The binder covers a patch of human Toll-like receptor 5 (TLR5) where several helices meet neighbouring loops, a surface that mixes charged side chains with aromatic and aliphatic ones. All structures and binding outcomes described here are computed predictions, and none has been measured in an experiment.

Target sequence: YKYDAYLCFSSKDFTWVQNALLKHLDTQYSDQNRFNLCFEERDFVPGENRIANIQDAIWNSRKIVCLVSRHFLRDGWCLEAFSYAQGRCLSDLNSALIMVVVGSLSQYQLMKHQSIRGFVQKQQYLRWPEDLQDVGWFLHKLSQQI

The starting binder is a nanobody of 122 residues: EVQLVESGGGLVQPGGSLRLSCAASGFTFSDYAMGWFRQAPGQEREFVAYISWSGGSTDYSDSAKGRFTISRDNAKNTVYLQMNSLKPEDTGVYFCAATEYLYDSSGTYDYWGQGTQVTVSS

This is the structural model for those sequences.
């Protein structure tokens, strides 16, 4: 795989993702970080079809991490990417798709979205912690799943 | 449609106290984390305090710790900043901000108020 993980998130979340995740996980942000990550704002090919870039990122990445915020759920491209990534996981199969819920989204609110409903029903997701003291532990846990 | 309206600013002597309020409308308040920021003339806007959507987690800048207390009342759609032991360095425009994220001291918030002036001088 070209990348350890493709980070799928709404462009509205980019600055938060940069400060909360990329600075701690991505090797281009620090050589002490562990992962070679892919995300749209840096790694997509300008001028190419956006769906083709998403598909290439999904197939060239060992893991797909979807950062599910309210912005994510309002973005048709993000929901399409989630659905396409599920299709790649046709064997166990492997849980190549990691769903991370960000913000005050209840299970009821998540269940309204057909694209993610299977993951939500099985409780197959992580929650970004509300308690700031838990963020370091959460990043360690997320790193183990990547 | 979305509005954050700060109030409670004013002129106060050093060592005094003020309580800022921020009334929110146009969105589901209990879904948002809230922050207070301040800006002195010629300075960058700086983080002061943060409170999570349930009120279960708070954070403060080094300059605010021990003197300021952020709180919220989700039934009244209001966030507060109790400022005690005020210093001239606390002078500035105080902004209320709302975000769907847990924490962002960088100032990346979805909504911002217009600000309320706080002046600390003898």
């Amino acid at each position: 795989y070209k990348y350890d993980a493709y980070l799928c998130f709404s462009s509205k979340d980019f600055t938060w993702v940069q400060n909360a995740l990329l600075k701690h996980l991505d090797t281009q942000y620090s050589d002490q970080n562990r992962f070679n990550l892919c995300f749209e704002e840096r790694d997509f090919v300008p001028g190419e079809n956006r769906i083709a870039n998403i598909q290439d990122a999904i197939w060239n990445s060992r893991k797909i991490v979807c950062l599910v915020s309210r912005h994510f759920l309002r973005d048709g491209w993000c929901l399409e990417a989630f659905s396409y990534a599920q299709g790649r996981c046709l064997s166990d199969l492997n849980s190549a798709l990691i769903m991370v819920v960000v913000g005050s989204l209840s299970q009821y609110q998540l269940m309204k979205h057909q694209s993610i409903r299977g993951f939500v029903q099985k409780q197959q997701y992580l929650r970004w912690p509300e308690d700031l003291q838990d963020v370091g532990w959460f990043l360690h846990k997320l790193s183990q799943q990547i | 449609e979305v509005q954050l309206v700060e109030s409670g600013g004013g002129l106060v002597q050093p060592g005094g106290s003020l309580r800022l309020s921020c009334a929110a409308s146009g969105f589901t308040f209990s879904d948002y984390a809230m922050g207070w920021f301040r800006q002195a003339p010629g300075q960058e806007r700086e983080f002061v305090a943060y409170i999570s959507w349930s009120g279960g987690s708070t954070d403060y800048s080094d300059s605010a710790k021990g003197r300021f207390t952020i709180s919220r009342d989700n039934a009244k759609n209001t966030v507060y900043l109790q400022m005690n032991s005020l210093k001239p360095e606390d002078t500035g425009v105080y902004f209320c901000a709302a975000t769907e994220y847990l924490y962002d001291s960088s100032g990346t918030y979805d909504y911002w108020g217009q600000g309320t002036q706080v002046t600390v001088s003898s």

Numbering runs sequentially along each chain and follows no antibody scheme. Mutations are always in the binder, and each mutant is compared with the parent, the best design so far.

At the start, Asp31 in the binder's CDR1 loop forms a salt bridge with target Arg70. In CDR2, Ser52 and Ser54 hydrogen-bond to target Glu130, and in CDR3, Tyr101 rests against target Asp13 and Trp16.

The first mutant changes Tyr50 to Leu in CDR2, with Leu102 to Ile and Tyr103 to Trp in CDR3. Both tyrosines lie against target Leu132, and Tyr103 has a backbone hydrogen bond to target Trp16, while Leu102 covers target Trp128, Pro129 and Glu130. The mutant scores above the starting design and becomes the parent. Ile102 sits on target Glu130 and Leu132, Trp103 only grazes that leucine, and Leu50 has no stable partner. The benefit may be indirect, since binder Ser57 gains a hydrogen bond to target Asp131, but no single mutation can be credited.

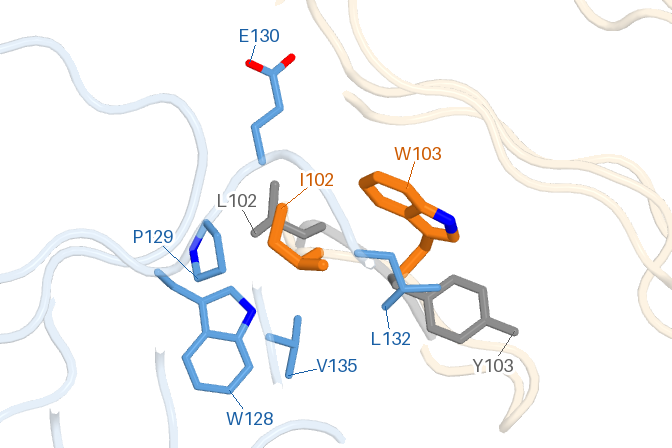
Leu102 to Ile and Tyr103 to Trp, with old side chains in gray, new ones in orange, and target residues including Trp128, Glu130 and Leu132 in blue. Dashes in these pictures mark polar contacts in a single prediction; a bond that most other predictions lack is treated as absent in the text.

In CDR2, Trp53 to Lys is paired with Ser54 to Arg. The tryptophan lies across target Gly103, Ser104 and Glu130, and the serine holds that glutamate through both backbone and side chain. The pair is predicted to be damaging, and the parent stays. The mutant cannot be placed reliably on the target, which suggests that positive charge near the glutamate is a poor substitute for a broad ring and short hydrogen bonds.

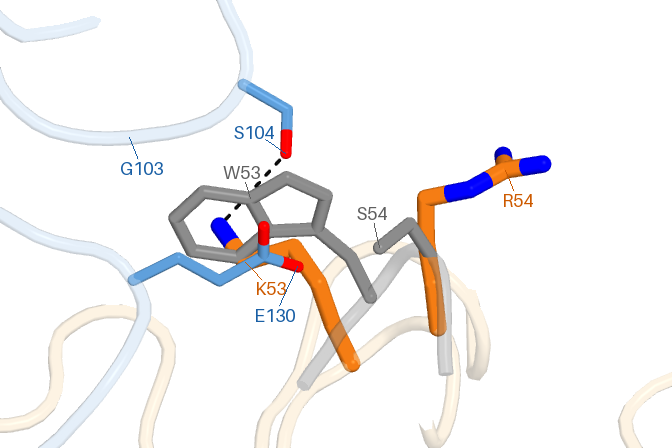
Trp53 to Lys and Ser54 to Arg, with target Gly103, Ser104 and Glu130.

A CDR3 mutant combines Thr99 to Val, Glu100 to Gln and Trp103 to Tyr. Thr99 has no lasting contact, Glu100 brushes target Arg70, His71, Gly103 and Ser104, and Trp103 skims target Leu132. The set is predicted to be advantageous, and all three mutations are carried forward. The restored Tyr103 nestles against target Trp16, Asn19 and Ala20 and hydrogen-bonds to the asparagine. That fit may contribute to the gain, as Val99 and Gln100 make little or no contact, but the three are not tested apart.

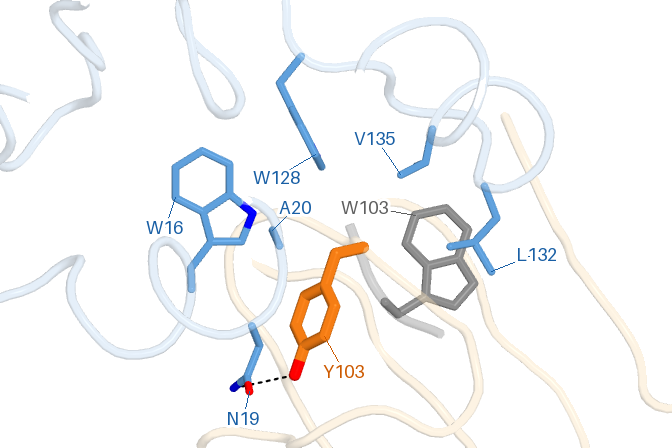
Trp103 to Tyr near target Trp16, Asn19, Ala20 and Leu132, with the parent overlaid on the mutant's pose.

Trp53 to His comes with Gln100 to Ser. In the parent, Trp53 leans on target Ser104 and Glu130, and Gln100 just reaches target Trp16 and His71. This mutant scores far below the parent and is dropped. Its position on the target is uncertain. Both side chains shrink, so lost packing is a plausible cause.

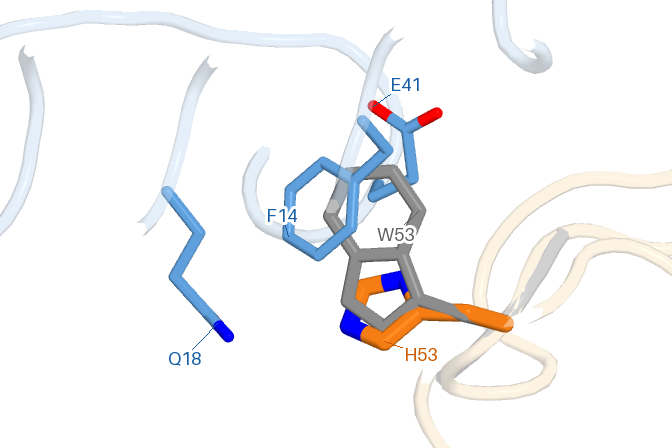
Trp53 to His with target Phe14, Gln18 and Glu41, the parent superimposed on the mutant's pose.

Gln100 to Glu and Asp104 to Pro alter two lightly engaged CDR3 residues, the first near target Trp16 and His71 and the second near target Leu132. The result scores above the parent and replaces it. Glu100 forms a salt bridge with target Arg70 and a hydrogen bond with target His71, while Pro104 settles against target Leu132. Together these seem to outweigh placing the glutamate near the like charge of target Asp13.

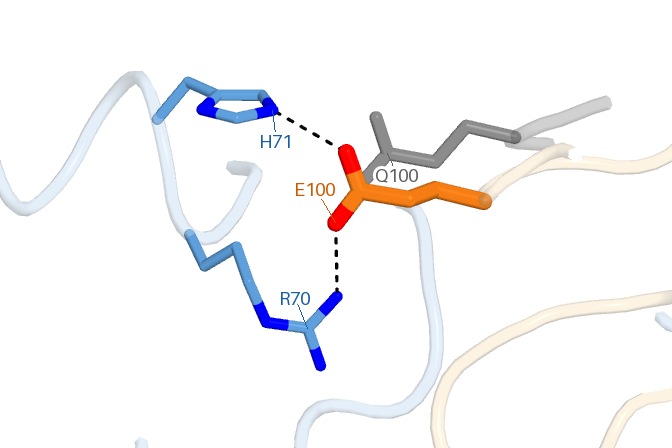
Gln100 to Glu beside target Arg70 and His71.

Ala33 to Arg in CDR1 is combined with Val99 to Ile and Pro104 to Asp. Of the old residues, only the proline has a steady partner, target Leu132. The combination is predicted to be severely damaging and is discarded. No dependable complex emerges. The larger side chains at 33 and 99 may crowd the bases of the binding loops, though there are no contacts to confirm this.

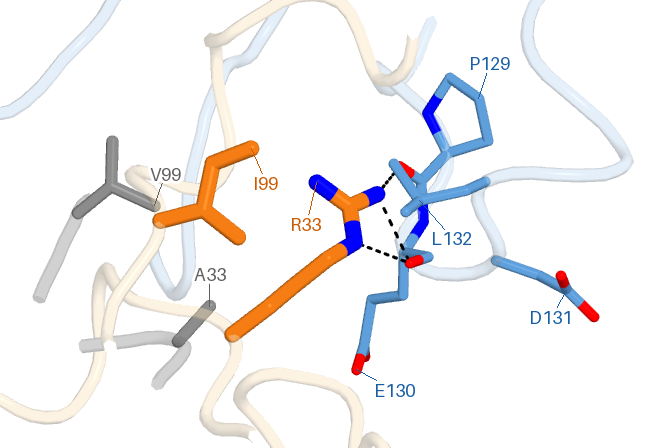
Ala33 to Arg and Val99 to Ile, with target Pro129, Glu130, Asp131 and Leu132.

Another mutant joins Glu100 to Ser with Pro104 to Asp. The glutamate engages target Arg70 and His71, and the proline rests on target Leu132. The mutant scores below the parent, which is retained. Ser100 only brushes target Gly103, and Asp104 hardly reaches the leucine. A short, neutral serine cannot keep the salt bridge, which probably contributes to the decline.

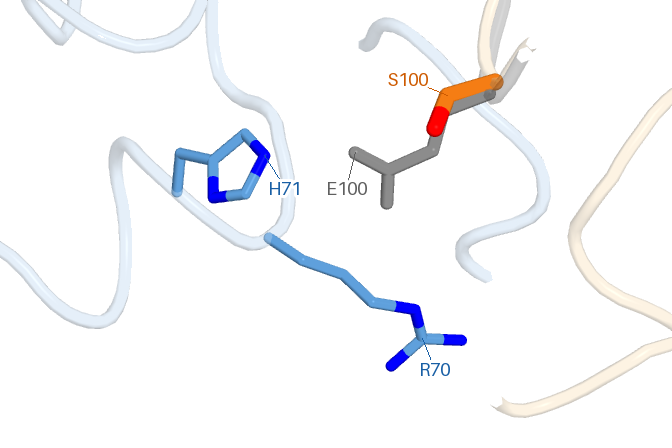
Glu100 to Ser beside target Arg70 and His71.

Pro104 to Asp is also tried with Thr108 to Glu, further along CDR3. The proline contacts target Leu132, and the threonine lies on target Trp16 and Asn19. This pairing is predicted to be advantageous and gives the new parent. Glu108 rests against target Thr15, Asp104 touches the leucine lightly, and binder Tyr103 recovers its packing with target Trp16 and its hydrogen bond to target Asn19. A better seating of CDR3 along this helix may be responsible.

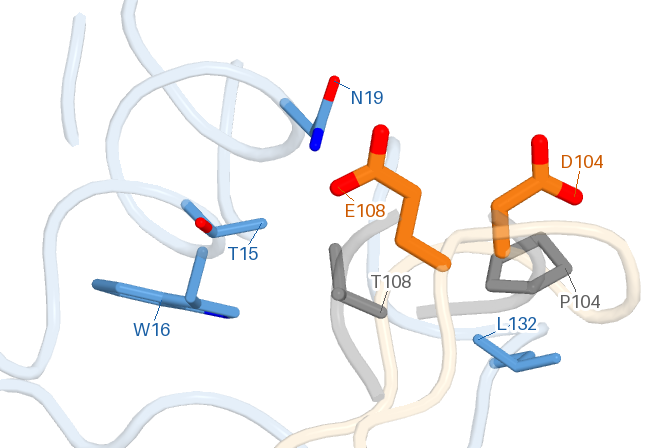
Thr108 to Glu and Pro104 to Asp, with target Thr15, Trp16, Asn19 and Leu132.

Glu100 to Asp and Glu108 to Thr replace one glutamate that engages target Arg70 and His71 and another that contacts target Thr15. The mutant scores far below the parent and is set aside. Asp100 keeps the salt bridge but loses the histidine, and Thr108 only skims target Thr15. Aspartate is one carbon shorter, so reach may matter as well as charge, although the two mutations are not separated here.

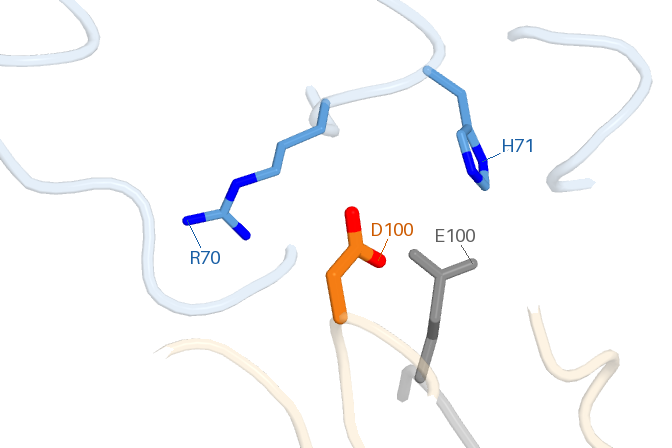
Glu100 to Asp beside target Arg70 and His71.

Ser57 to Arg in CDR2 accompanies Glu108 to Thr. The old side chains lie against target Asp131 and Thr15, respectively. The change is predicted to be damaging, so the parent stands. Arg57 forms a salt bridge with target Asp131 and lies along target Glu130, while Thr108 makes only glancing contacts. These contacts do not readily explain the loss, but an exposed salt bridge may not repay the cost of immobilizing an arginine.

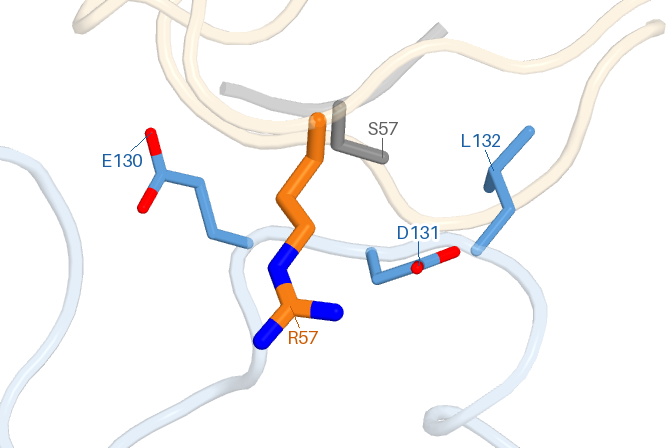
Ser57 to Arg with target Glu130, Asp131 and Leu132.

Asp104 to Pro, Ser105 to Thr and Gly107 to Ser fall close together in CDR3. Asp104 and Ser105 graze target Leu132, and Gly107 has no regular partner. Scoring far below the parent, this mutant is not kept. Pro104 meets target His24 and Val135, but Thr105 and Ser107 hold nothing steadily. Binder Ser54 loses its backbone hydrogen bond to target Glu130, and binder Tyr103 its bond to target Asn19. All three mutations restrict the backbone, which may reshape the loop.

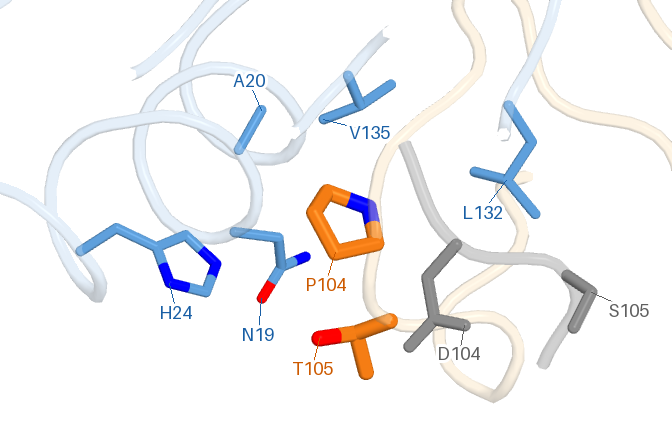
Asp104 to Pro and Ser105 to Thr, with target Asn19, His24, Leu132 and Val135.

Ala33 to Thr is tested with Glu108 to Thr. The alanine has no stable contact, and the glutamate sits on target Thr15. The mutant scores slightly above the parent and takes its place. Neither threonine does much directly. Elsewhere, binder Trp53, Ser57 and Tyr101 gain contacts with target Gly103, Asp131 and Asp13, respectively, and binder Glu100 is no longer close to target Asp13. These shifts may just offset the lost hydrogen bond between binder Tyr103 and target Asn19.

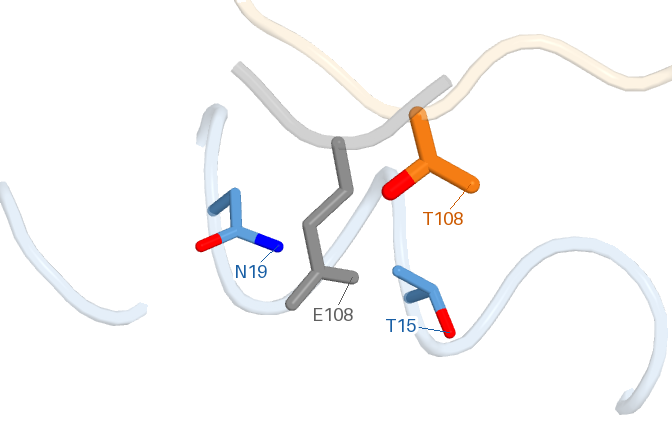
Glu108 to Thr with target Thr15 and Asn19.

Thr33 to Arg, Val99 to Ile and Gly107 to Glu all affect residues without a steady hold on the target. The set is predicted to be strongly damaging and is rejected. It yields no trustworthy binding arrangement. The earlier mutant with Arg33 and Ile99 behaves the same way, which casts suspicion on that pair without singling out either member.

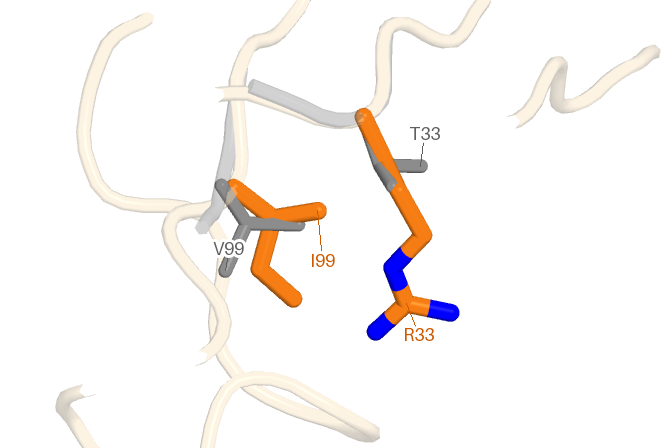
Thr33 to Arg and Val99 to Ile, with the parent overlaid on the mutant's pose.

Thr33 to Ala is combined with Ser57 to Thr and Asp59 to Tyr in CDR2. Only Ser57 has a consistent partner, hydrogen-bonding to target Asp131. The mutant scores below the parent and goes no further. Thr57 touches the aspartate without that bond, while Tyr59 hydrogen-bonds to target Asp131 and the backbone of target Leu132. With so much gained, the contacts leave the decline unexplained.

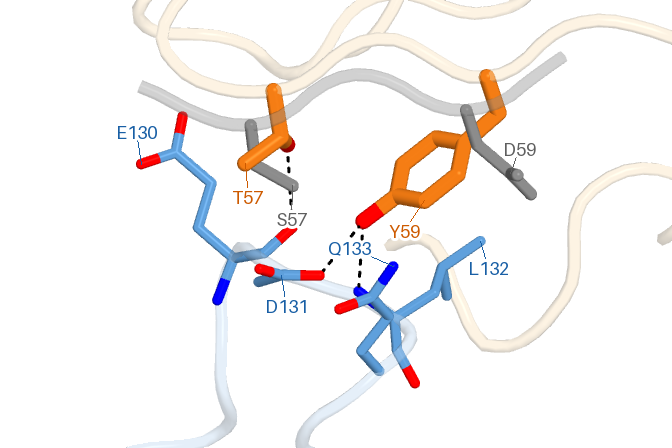
Ser57 to Thr and Asp59 to Tyr, with target Glu130, Asp131, Leu132 and Gln133.

Thr108 to Leu, made alone, replaces a side chain that lightly touches target Thr15. It is predicted to be heavily damaging, and the parent is unchanged. Leu108 finds no stable contact. Binder Ser30 gains hydrogen bonds to target Ser104, but binder Trp53 loses its packing there, and binder Ser57 loses its bond to target Asp131. Such distant changes suggest that, in this background, the whole binder shifts.

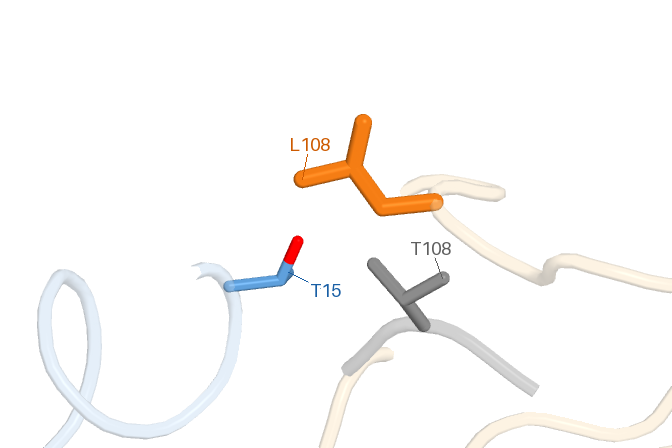
Thr108 to Leu with target Thr15.

Thr33 to Ala in CDR1 is paired with Asp104 to Gly in CDR3. The threonine has no steady partner, and the aspartate grazes target Leu132. The mutant scores far below the parent and is discarded. It cannot be placed reliably on the target, perhaps in part because glycine loosens CDR3, though the two mutations are not separated.

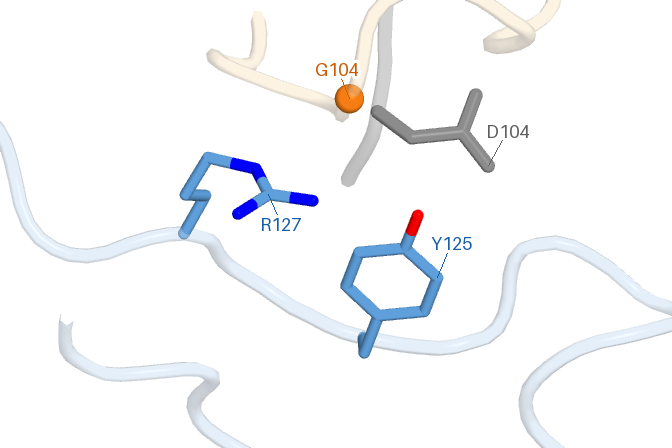
Asp104 to Gly with target Tyr125 and Arg127, the parent superimposed on the mutant's pose.

Thr33 to Tyr, Ser105 to Ala and Thr108 to Leu are made together. Thr33 has no lasting contact, while Ser105 and Thr108 brush target Leu132 and Thr15, respectively. The mutant scores above the parent and is adopted. Tyr33 lies against target Glu130 and hydrogen-bonds to its backbone, whereas Ala105 and Leu108 remain peripheral. The tyrosine's reach is a plausible source of the gain, although no mutant isolates it.

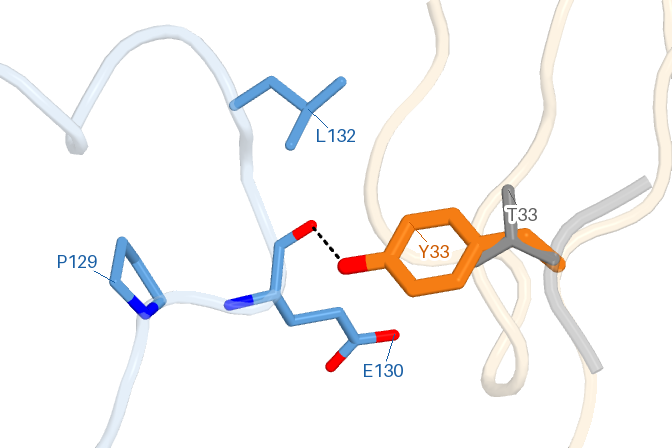
Thr33 to Tyr with target Pro129, Glu130 and Leu132.

That mutant is the best design overall, and it scores far above the start with a confidently predicted interface. It carries Ala33 to Tyr, Tyr50 to Leu, Thr99 to Val, Leu102 to Ile, Ser105 to Ala and Thr108 to Leu.

Sequence of the best design: EVQLVESGGGLVQPGGSLRLSCAASGFTFSDYYMGWFRQAPGQEREFVALISWSGGSTDYSDSAKGRFTISRDNAKNTVYLQMNSLKPEDTGVYFCAAVEYIYDASGLYDYWGQGTQVTVSS

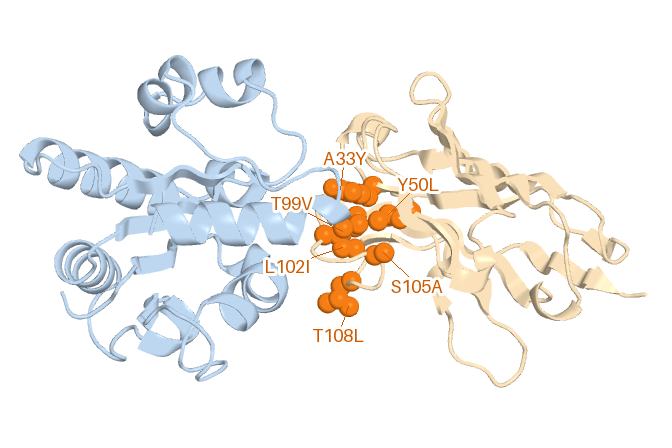
The whole final complex, with the target in pale blue, the binder in pale orange and side chains that differ from the start as orange spheres.

The predictions favor a binder that surrounds target Glu130 and Asp131 with neutral hydrogen-bonding groups and rings: serines at 52, 54 and 57, tryptophan at 53 and tyrosine at 33. Target Arg70 is best met by acids, binder Asp31 and a full-length glutamate at 100. In CDR3, Tyr101 bridges target Asp13, Trp16 and Val102, Ile102 supplies an aliphatic contact for target Leu132, and Tyr103 covers target Asn19 and Ala20.

They disfavor mutants that bring positive charge into CDR2, shrink binder residues 53 or 100, pair Arg33 with Ile99, introduce glycine at 104 or replace it at 107, though this evidence comes from combined mutations. Binder positions 104 and 108 depend on context, so a side chain there is best judged by how the rest of the modelled interface responds.